# Tuning a nanobody against an Oleidesulfovibrio response regulator receiver protein

The target is a response regulator receiver protein from Oleidesulfovibrio.

Target sequence: MATILIADDDPVTRTTLSIMLEDEDHEVYEAADSAETLDLLETTEPHVVFMDMVLPDCEAGEGITRVRRAAPAVTIIAMTGQPDTARFSAMARDAGCKECLIKPFEKNRVLALTRKVLAARGHKV

Starting nanobody, numbered sequentially: QVQLQESGGGLEQPGGSLRLSCATSGVTLRFALSGWYRQAPGKQRELVATFFHNGRTDYADFVEGRFTISRDNAKNTVYLQMNGLRPEDTAVYYCHAVYVDSETFIPSHYWGQGTQVTVSS

The two are predicted to dock like this:
Amino acid sequence: MATILIADDDPVTRTTLSIMLEDEDHEVYEAADSAETLDLLETTEPHVVFMDMVLPDCEAGEGITRVRRAAPAVTIIAMTGQPDTARFSAMARDAGCKECLIKPFEKNRVLALTRKVLAARGHKV
Amino acid sequence: QVQLQESGGGLEQPGGSLRLSCATSGVTLRFALSGWYRQAPGKQRELVATFFHNGRTDYADFVEGRFTISRDNAKNTVYLQMNGLRPEDTAVYYCHAVYVDSETFIPSHYWGQGTQVTVSS
Repeated sequence: MATILIADDDPVTRTTLSIMLEDEDHEVYEAADSAETLDLLETTEPHVVFMDMVLPDCEAGEGITRVRRAAPAVTIIAMTGQPDTARFSAMARDAGCKECLIKPFEKNRVLALTRKVLAARGHKV
Repeated sequence: QVQLQESGGGLEQPGGSLRLSCATSGVTLRFALSGWYRQAPGKQRELVATFFHNGRTDYADFVEGRFTISRDNAKNTVYLQMNGLRPEDTAVYYCHAVYVDSETFIPSHYWGQGTQVTVSS
């Protein structure tokens, strides 16, 4: 249905999201840091990127900025965890990301948000 | 109840090989990931290798191509083939698996009791 890229250094988080999205017939790619994310942007041309606010190879929020510069048409869903949810959500918005997913994830929330962003891109959901 | 049981540890010479097995007993679960950690005396437990639900594998840098993780889904068993063993590989090796509930997506972590690997100097 759509091509989705997940950028998170936590393998449990990445795998959990991959399973949720693959069950909805999405093609899913995974990256553990911002450098891998940028490489995959070129080769997979994703419609949506789930992007953790904290990645090991850059400052918080910088991963979003790098993706927006490299692929301006991609929709980014920021991911943030406790305890700094409000701060990281504001940082994501300042970086130009309108959507935020708060850890721990719930399946219904993940799928609803994915459908919302794909519908806004003109995908049939 | 799900339990993980390691086997295959032991004493080996430098350059030798061992194969570790991690059998799962109880309810058959499809794990989101399975893997191996190790802990040497006085050191923190460290990740060695991971096997993901989609068949992708990942290894710590110190593995340097010497170990291979694999999974036999029919036997619900994860293996670590260890070649080119070195004295610094001496540690207790722990099996780890994560199951993600399909409805709640809450992860459950499972650990084995560990198996000793000793590589003589």

All structures and binding effects here are computed predictions, not measurements.

## Mutant 1: F105->L, P107->S

With F105->L and P107->S, predicted affinity seems about the same as the parent's. In CDR3, leucine keeps the phenylalanine's contacts with target T16, M20 and K107 and adds target F105 and E106. Serine only grazes target V12, where proline packed. A gain may be offsetting a loss. The starting design stays the parent.

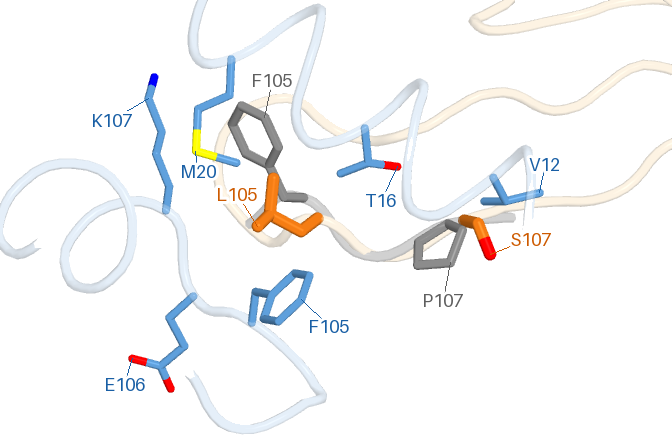
F105->L and P107->S (old side chains gray, new orange) with target V12, T16, M20, F105, E106 and K107 (blue). The close-ups each come from a single predicted structure, whose polar contacts are dashed; a bond that most other predictions lack is treated as absent in the text.

## Mutant 2: L33->V, E103->Q

Try L33->V with E103->Q, and modelled binding drops. The parent's L33, in CDR1, rests on target P11 and V12, while its E103 just brushes target K107. The mutant cannot be placed reliably, but valine may be too short for that nonpolar patch.

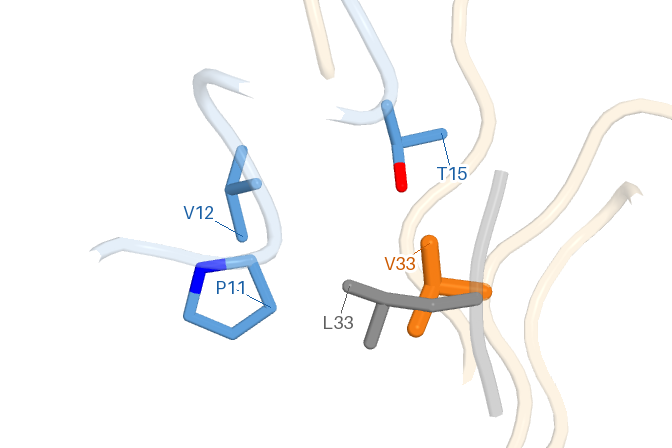
L33->V with target P11, V12 and T15.

## Mutant 3: H53->Y, P107->T, S108->T

Against the parent, H53->Y, P107->T and S108->T together rank lower for predicted binding. H53, in CDR2, normally lies against target T15 and I19 and hydrogen-bonds to target E22. P107 covers target V12, and S108 has no lasting contact. Two contacting residues change at once and the new geometry is uncertain, so neither takes the blame alone.

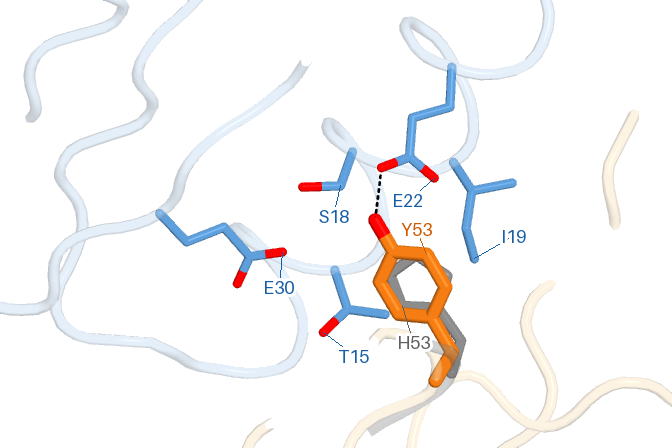
H53->Y with target T15, S18, I19, E22 and E30.

## Mutant 4: V100->I, S102->N, P107->Y

The V100->I, S102->N, P107->Y mutant appears to have lower computed affinity than the parent. V100 and S102 only skim target T16 and K107, respectively, so P107 on target V12 is the main contact at stake. Tyrosine may fit poorly there, though no dependable structure shows it.

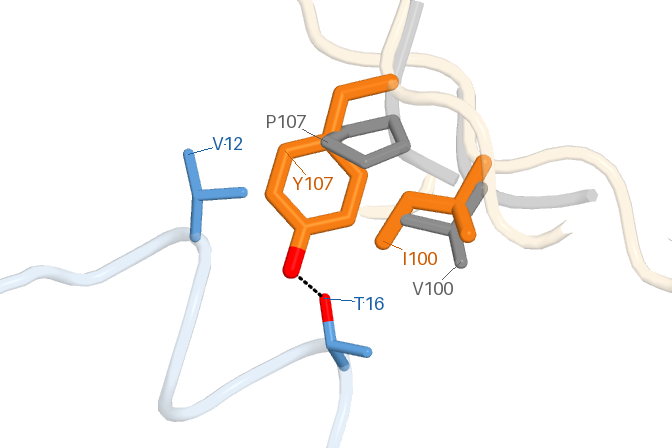
P107->Y and V100->I with target V12 and T16.

## Mutant 5: H53->Y, T104->Y

Pair H53->Y with T104->Y, and binding falls, per the model. The parent's T104 hardly reaches target F105, whereas H53 has both packing and a hydrogen bond to lose. That makes the histidine the likelier cause, but the mutant's contacts are unresolved.

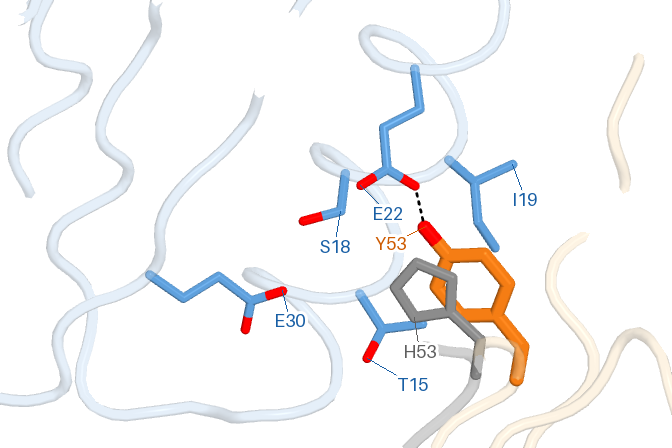
H53->Y near target T15, I19 and E22.

## Mutant 6: H53->A

Compared with the parent, H53->A alone ranks lower for predicted binding. No reliable pose emerges, but a methyl group cannot hydrogen-bond to target E22 and probably covers less of target T15 and I19. The histidine seems to earn its place.

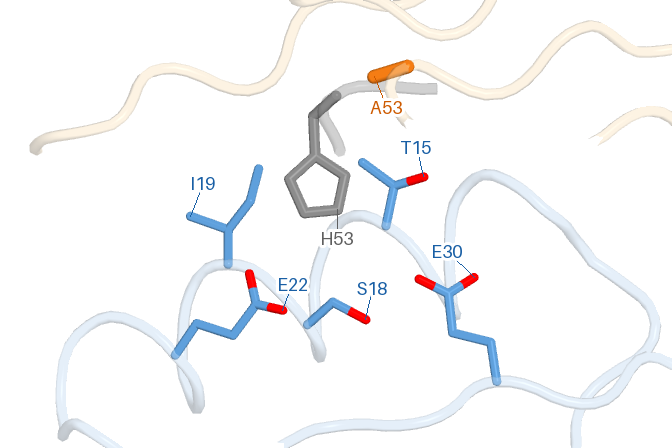
H53->A with target T15, I19 and E22.

## Mutant 7: D58->E

With D58->E, predicted affinity looks higher than the parent's. The CDR2 aspartate has no stable partner, while glutamate forms a salt bridge with target R14. The charge is unchanged, so the extra methylene probably supplies the reach. Elsewhere, binder L47 meets target P11 and binder H109 meets target V12, while binder F105 leaves target T16. This becomes the parent.

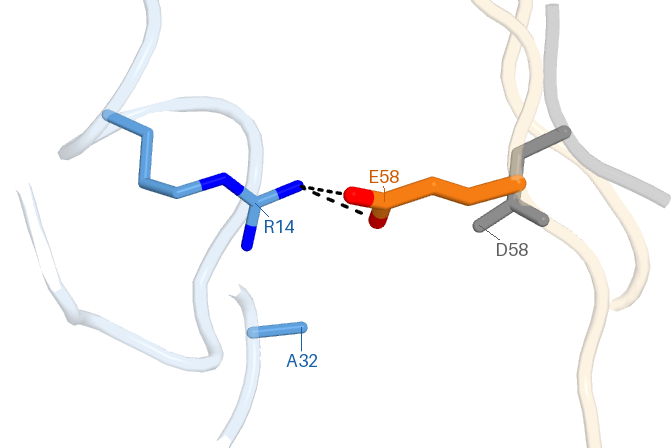
D58->E with target R14 and A32.

## Mutant 8: F52->K, H53->Y, S102->D

Try F52->K, H53->Y and S102->D, and modelled binding drops sharply. In this parent, F52 sits on target P11, H53 only grazes target T15, I19 and E22, and S102 has no steady contact. Replacing neighboring CDR2 residues may disturb the loop, but the mutant has no trustworthy placement.

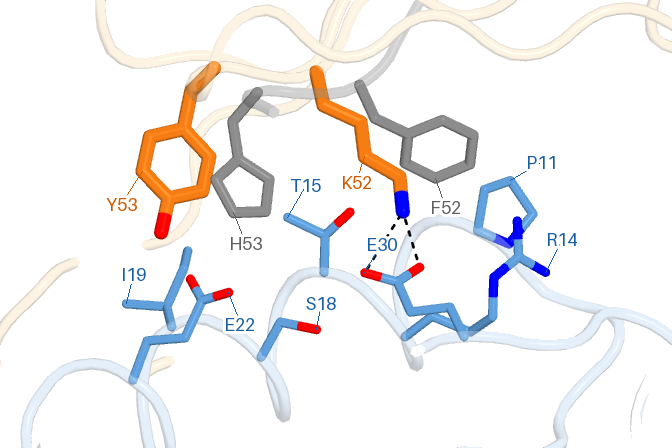
F52->K and H53->Y with target P11, R14, T15, I19, E22 and E30.

## Mutant 9: F52->K, H53->Y

Set against the parent, F52->K plus H53->Y ranks far lower for predicted binding. Again the new contacts are unknown. The loss does not require S102->D: replacing the ring on target P11 and the histidine beside it is enough.

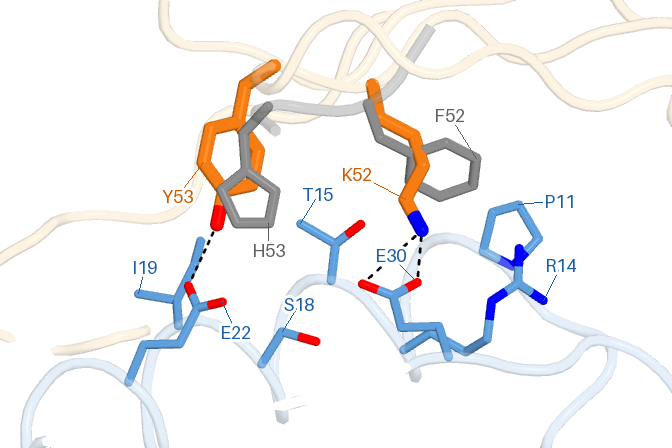
F52->K and H53->Y near target P11, T15, I19 and E22.

## Mutant 10: F52->K, V100->L, S108->V

The F52->K, V100->L, S108->V mutant appears to exceed the parent in computed affinity. K52 trades packing on target P11 for a hydrogen bond to target T15 and a salt bridge to target E30, which binder R56 gives up. It also sits near the like-charged target R14. L100 settles onto target T16, which valine only brushed, and position 108 still has no lasting contact.

No change is isolated, but lysine is evidently tolerated in this company, pointing suspicion at H53->Y in mutants 8 and 9. All three changes carry forward.

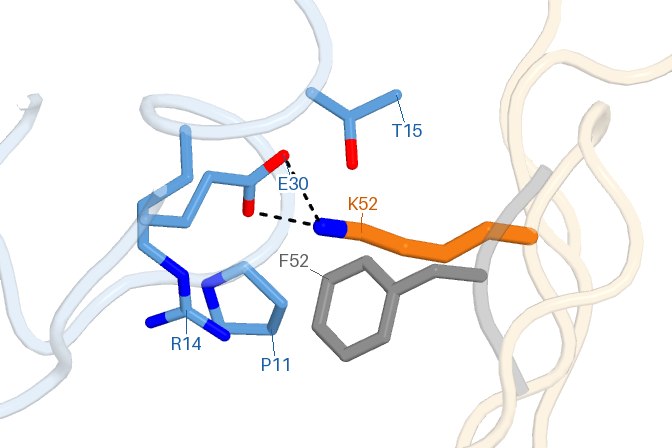
F52->K with target P11, R14, T15 and E30.

## Mutant 11: K52->R, L100->V, F105->I

Combine K52->R, L100->V and F105->I, and binding falls steeply, per the model. Arginine keeps the bridge to target E30 but touches target T15 without the hydrogen bond. Position 100 shifts from target T16 to I19. I105 holds target M20 and K107 but loses T16 and I19, and binder H53 also leaves I19.

Thinner coverage of this helix plausibly outweighs new contacts from binder T50 and R56 to target P11 and E30.

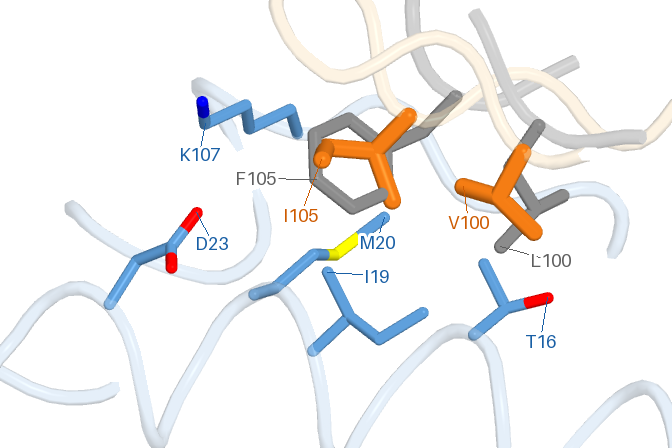
F105->I and L100->V with target T16, I19, M20, D23 and K107.

## Mutant 12: H53->Y

Benchmarked against the parent, H53->Y alone ranks far lower for predicted binding. Histidine here leans on target I19, and the tyrosine mutant cannot be placed with confidence. Since alanine also lost ground earlier, the site probably favors histidine's particular size and polarity.

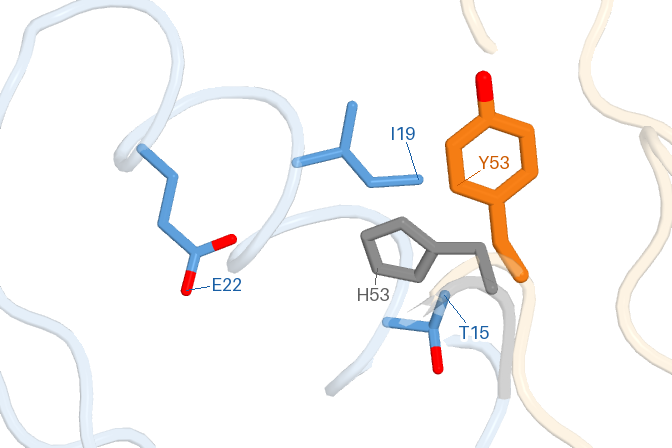
H53->Y with target T15, I19 and E22.

## Mutant 13: L29->S, S102->D

With L29->S and S102->D, predicted affinity seems far higher than the parent's. Neither new residue steadily touches the target, and S102 only skimmed target K107, so their own contacts do not explain it.

The effect may be indirect. Binder R30 gains a salt bridge to target D23, and binder H53 and L100 pick up target T15 and I19, respectively, although K52 loses its hydrogen bond to target T15. This is the new parent.

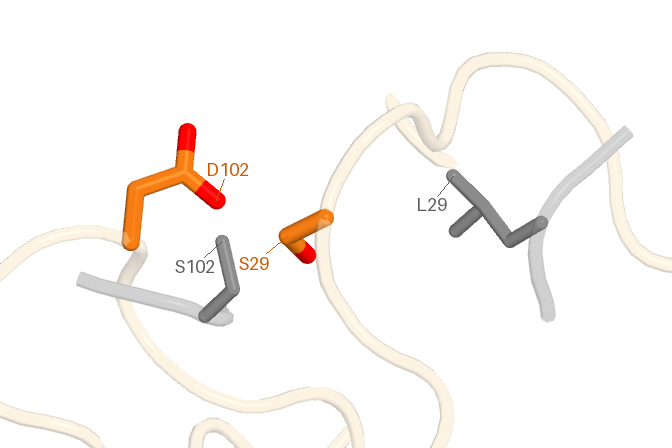
S102->D and L29->S, with no target residue close enough to draw.

## Mutant 14: R30->H, E58->Y, I106->R

Try R30->H, E58->Y and I106->R, and modelled binding plunges. None of the replacements holds a contact. Gone are the bridges from R30 to target D23 and from E58 to target R14, plus I106's packing against target E106. Binder L33 and K52 also stop packing against target T15, though K52 regains its hydrogen bond. Losing two charge pairs is a likely cause.

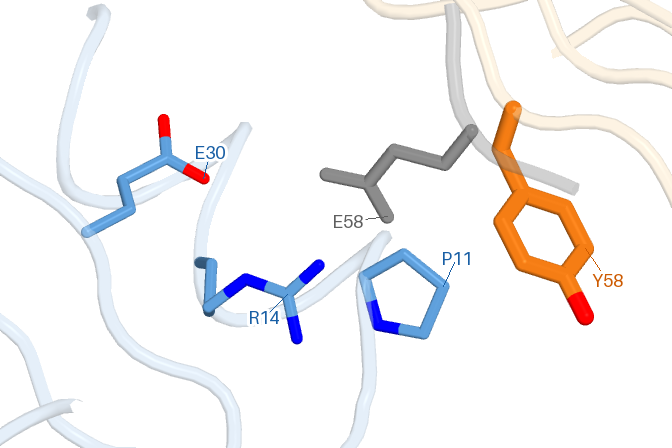
E58->Y with target P11, R14 and E30.

## Mutant 15: L100->I, H109->I

Relative to the parent, L100->I with H109->I ranks lower for predicted binding. I100 keeps target I19 but loses T16, perhaps because it branches closer to the backbone. I109 scarcely reaches target V12, where histidine packed. Binder T104 also lets go of target E106 and K107, and new contacts from binder R30 and K52 apparently do not compensate.

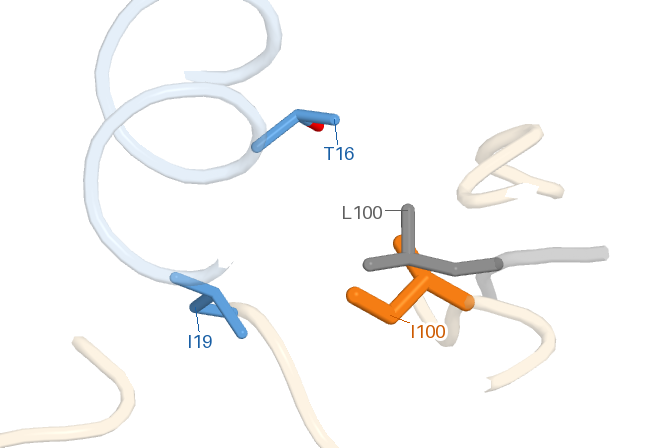
L100->I with target T16 and I19.

## Mutant 16: T104->S

The T104->S mutant's computed affinity looks about equal to the parent's. Both residues lie against target E106 and form a backbone-to-backbone hydrogen bond with target K107, so threonine's methyl seems dispensable. The parent keeps T104.

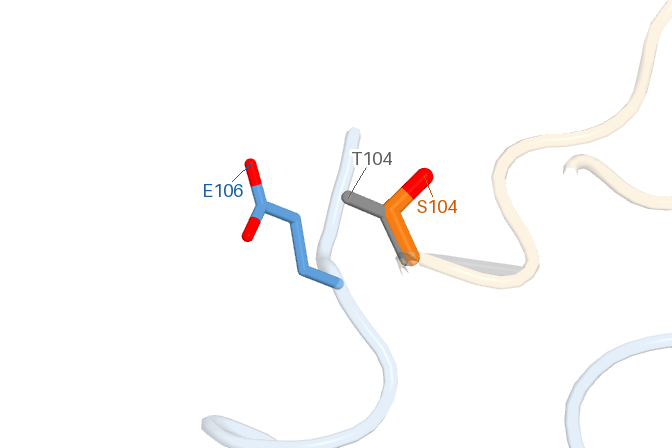
T104->S with target E106.

## Mutant 17: E58->N, L100->V

Make E58->N and L100->V, and binding drops heavily, per the model. Neutral asparagine loses the bridge to target R14, though it also ends the like-charge approach to target E30. Valine leaves target I19 and only brushes T16. The shifts elsewhere match mutant 15, so the larger loss may reflect the missing charge, the shorter side chain at 100, or both.

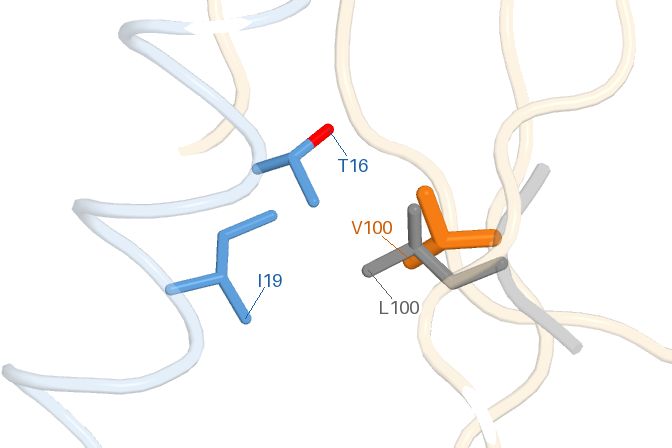
L100->V with target T16 and I19.

## Mutant 18: P107->I

Next to the parent, P107->I ranks lower for predicted binding. Isoleucine contacts target T16 instead of V12. Binder T104 and I106 both lose target E106, and the backbone hydrogen bond to target K107 disappears. Proline's rigidity probably holds CDR3 in the shape those contacts need.

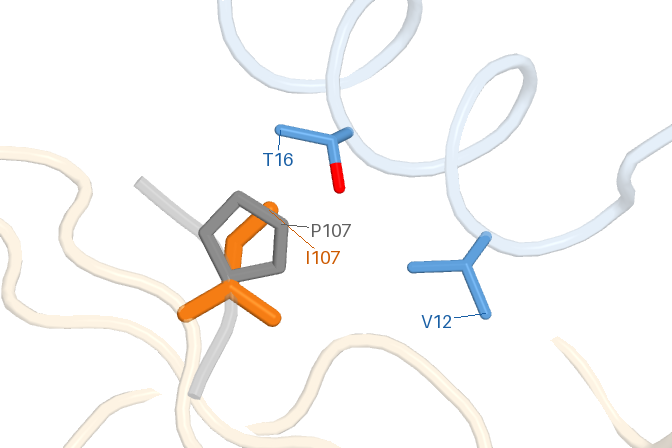
P107->I with target V12 and T16.

## What this target wants

The best design is mutant 13, predicted to bind far better than the start, with a confidently modelled interface. It carries L29->S, F52->K, D58->E, V100->L, S102->D and S108->V.

Final sequence: QVQLQESGGGLEQPGGSLRLSCATSGVTSRFALSGWYRQAPGKQRELVATFKHNGRTEYADFVEGRFTISRDNAKNTVYLQMNGLRPEDTAVYYCHAVYLDDETFIPVHYWGQGTQVTVSS

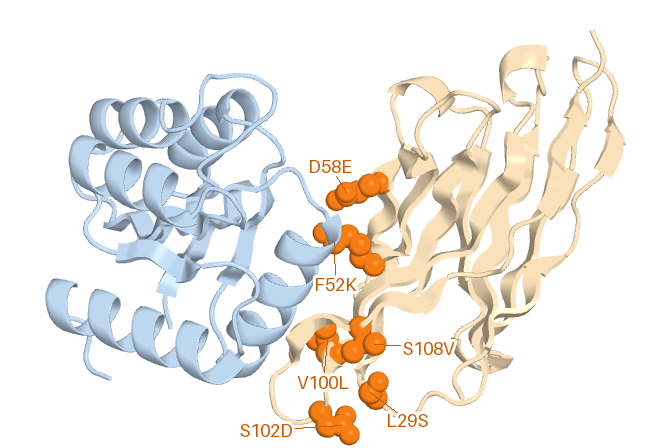
The final complex, with the target pale blue, the binder pale orange and side chains that differ from the start as orange spheres.

The predictions favor close, mostly nonpolar coverage of the target helix from P11 to M20. Binder L33, V98, P107 and H109 gather around target V12, L100 spans target T16 and I19, and binder F105 covers target I19, M20 and K107. Leucine may also serve at 105.

Around that patch, they favor matched polar partners: binder E58 for target R14, K52 for target E30, R30 for target D23, and H53 for target E22. Of these, only E58 and H53 are supported by single changes. Binder T104 and I106 hold the target's E106–K107 edge, where serine does about as well at 104. S29 and D102 are favored as a pair despite lacking steady contacts.

The predictions argue against tyrosine or alanine at binder position 53 and isoleucine at 107. Less certainly, because the changes come in groups, they also disfavor removing the charges at 30 and 58, shortening L33, or replacing L100 with valine or isoleucine.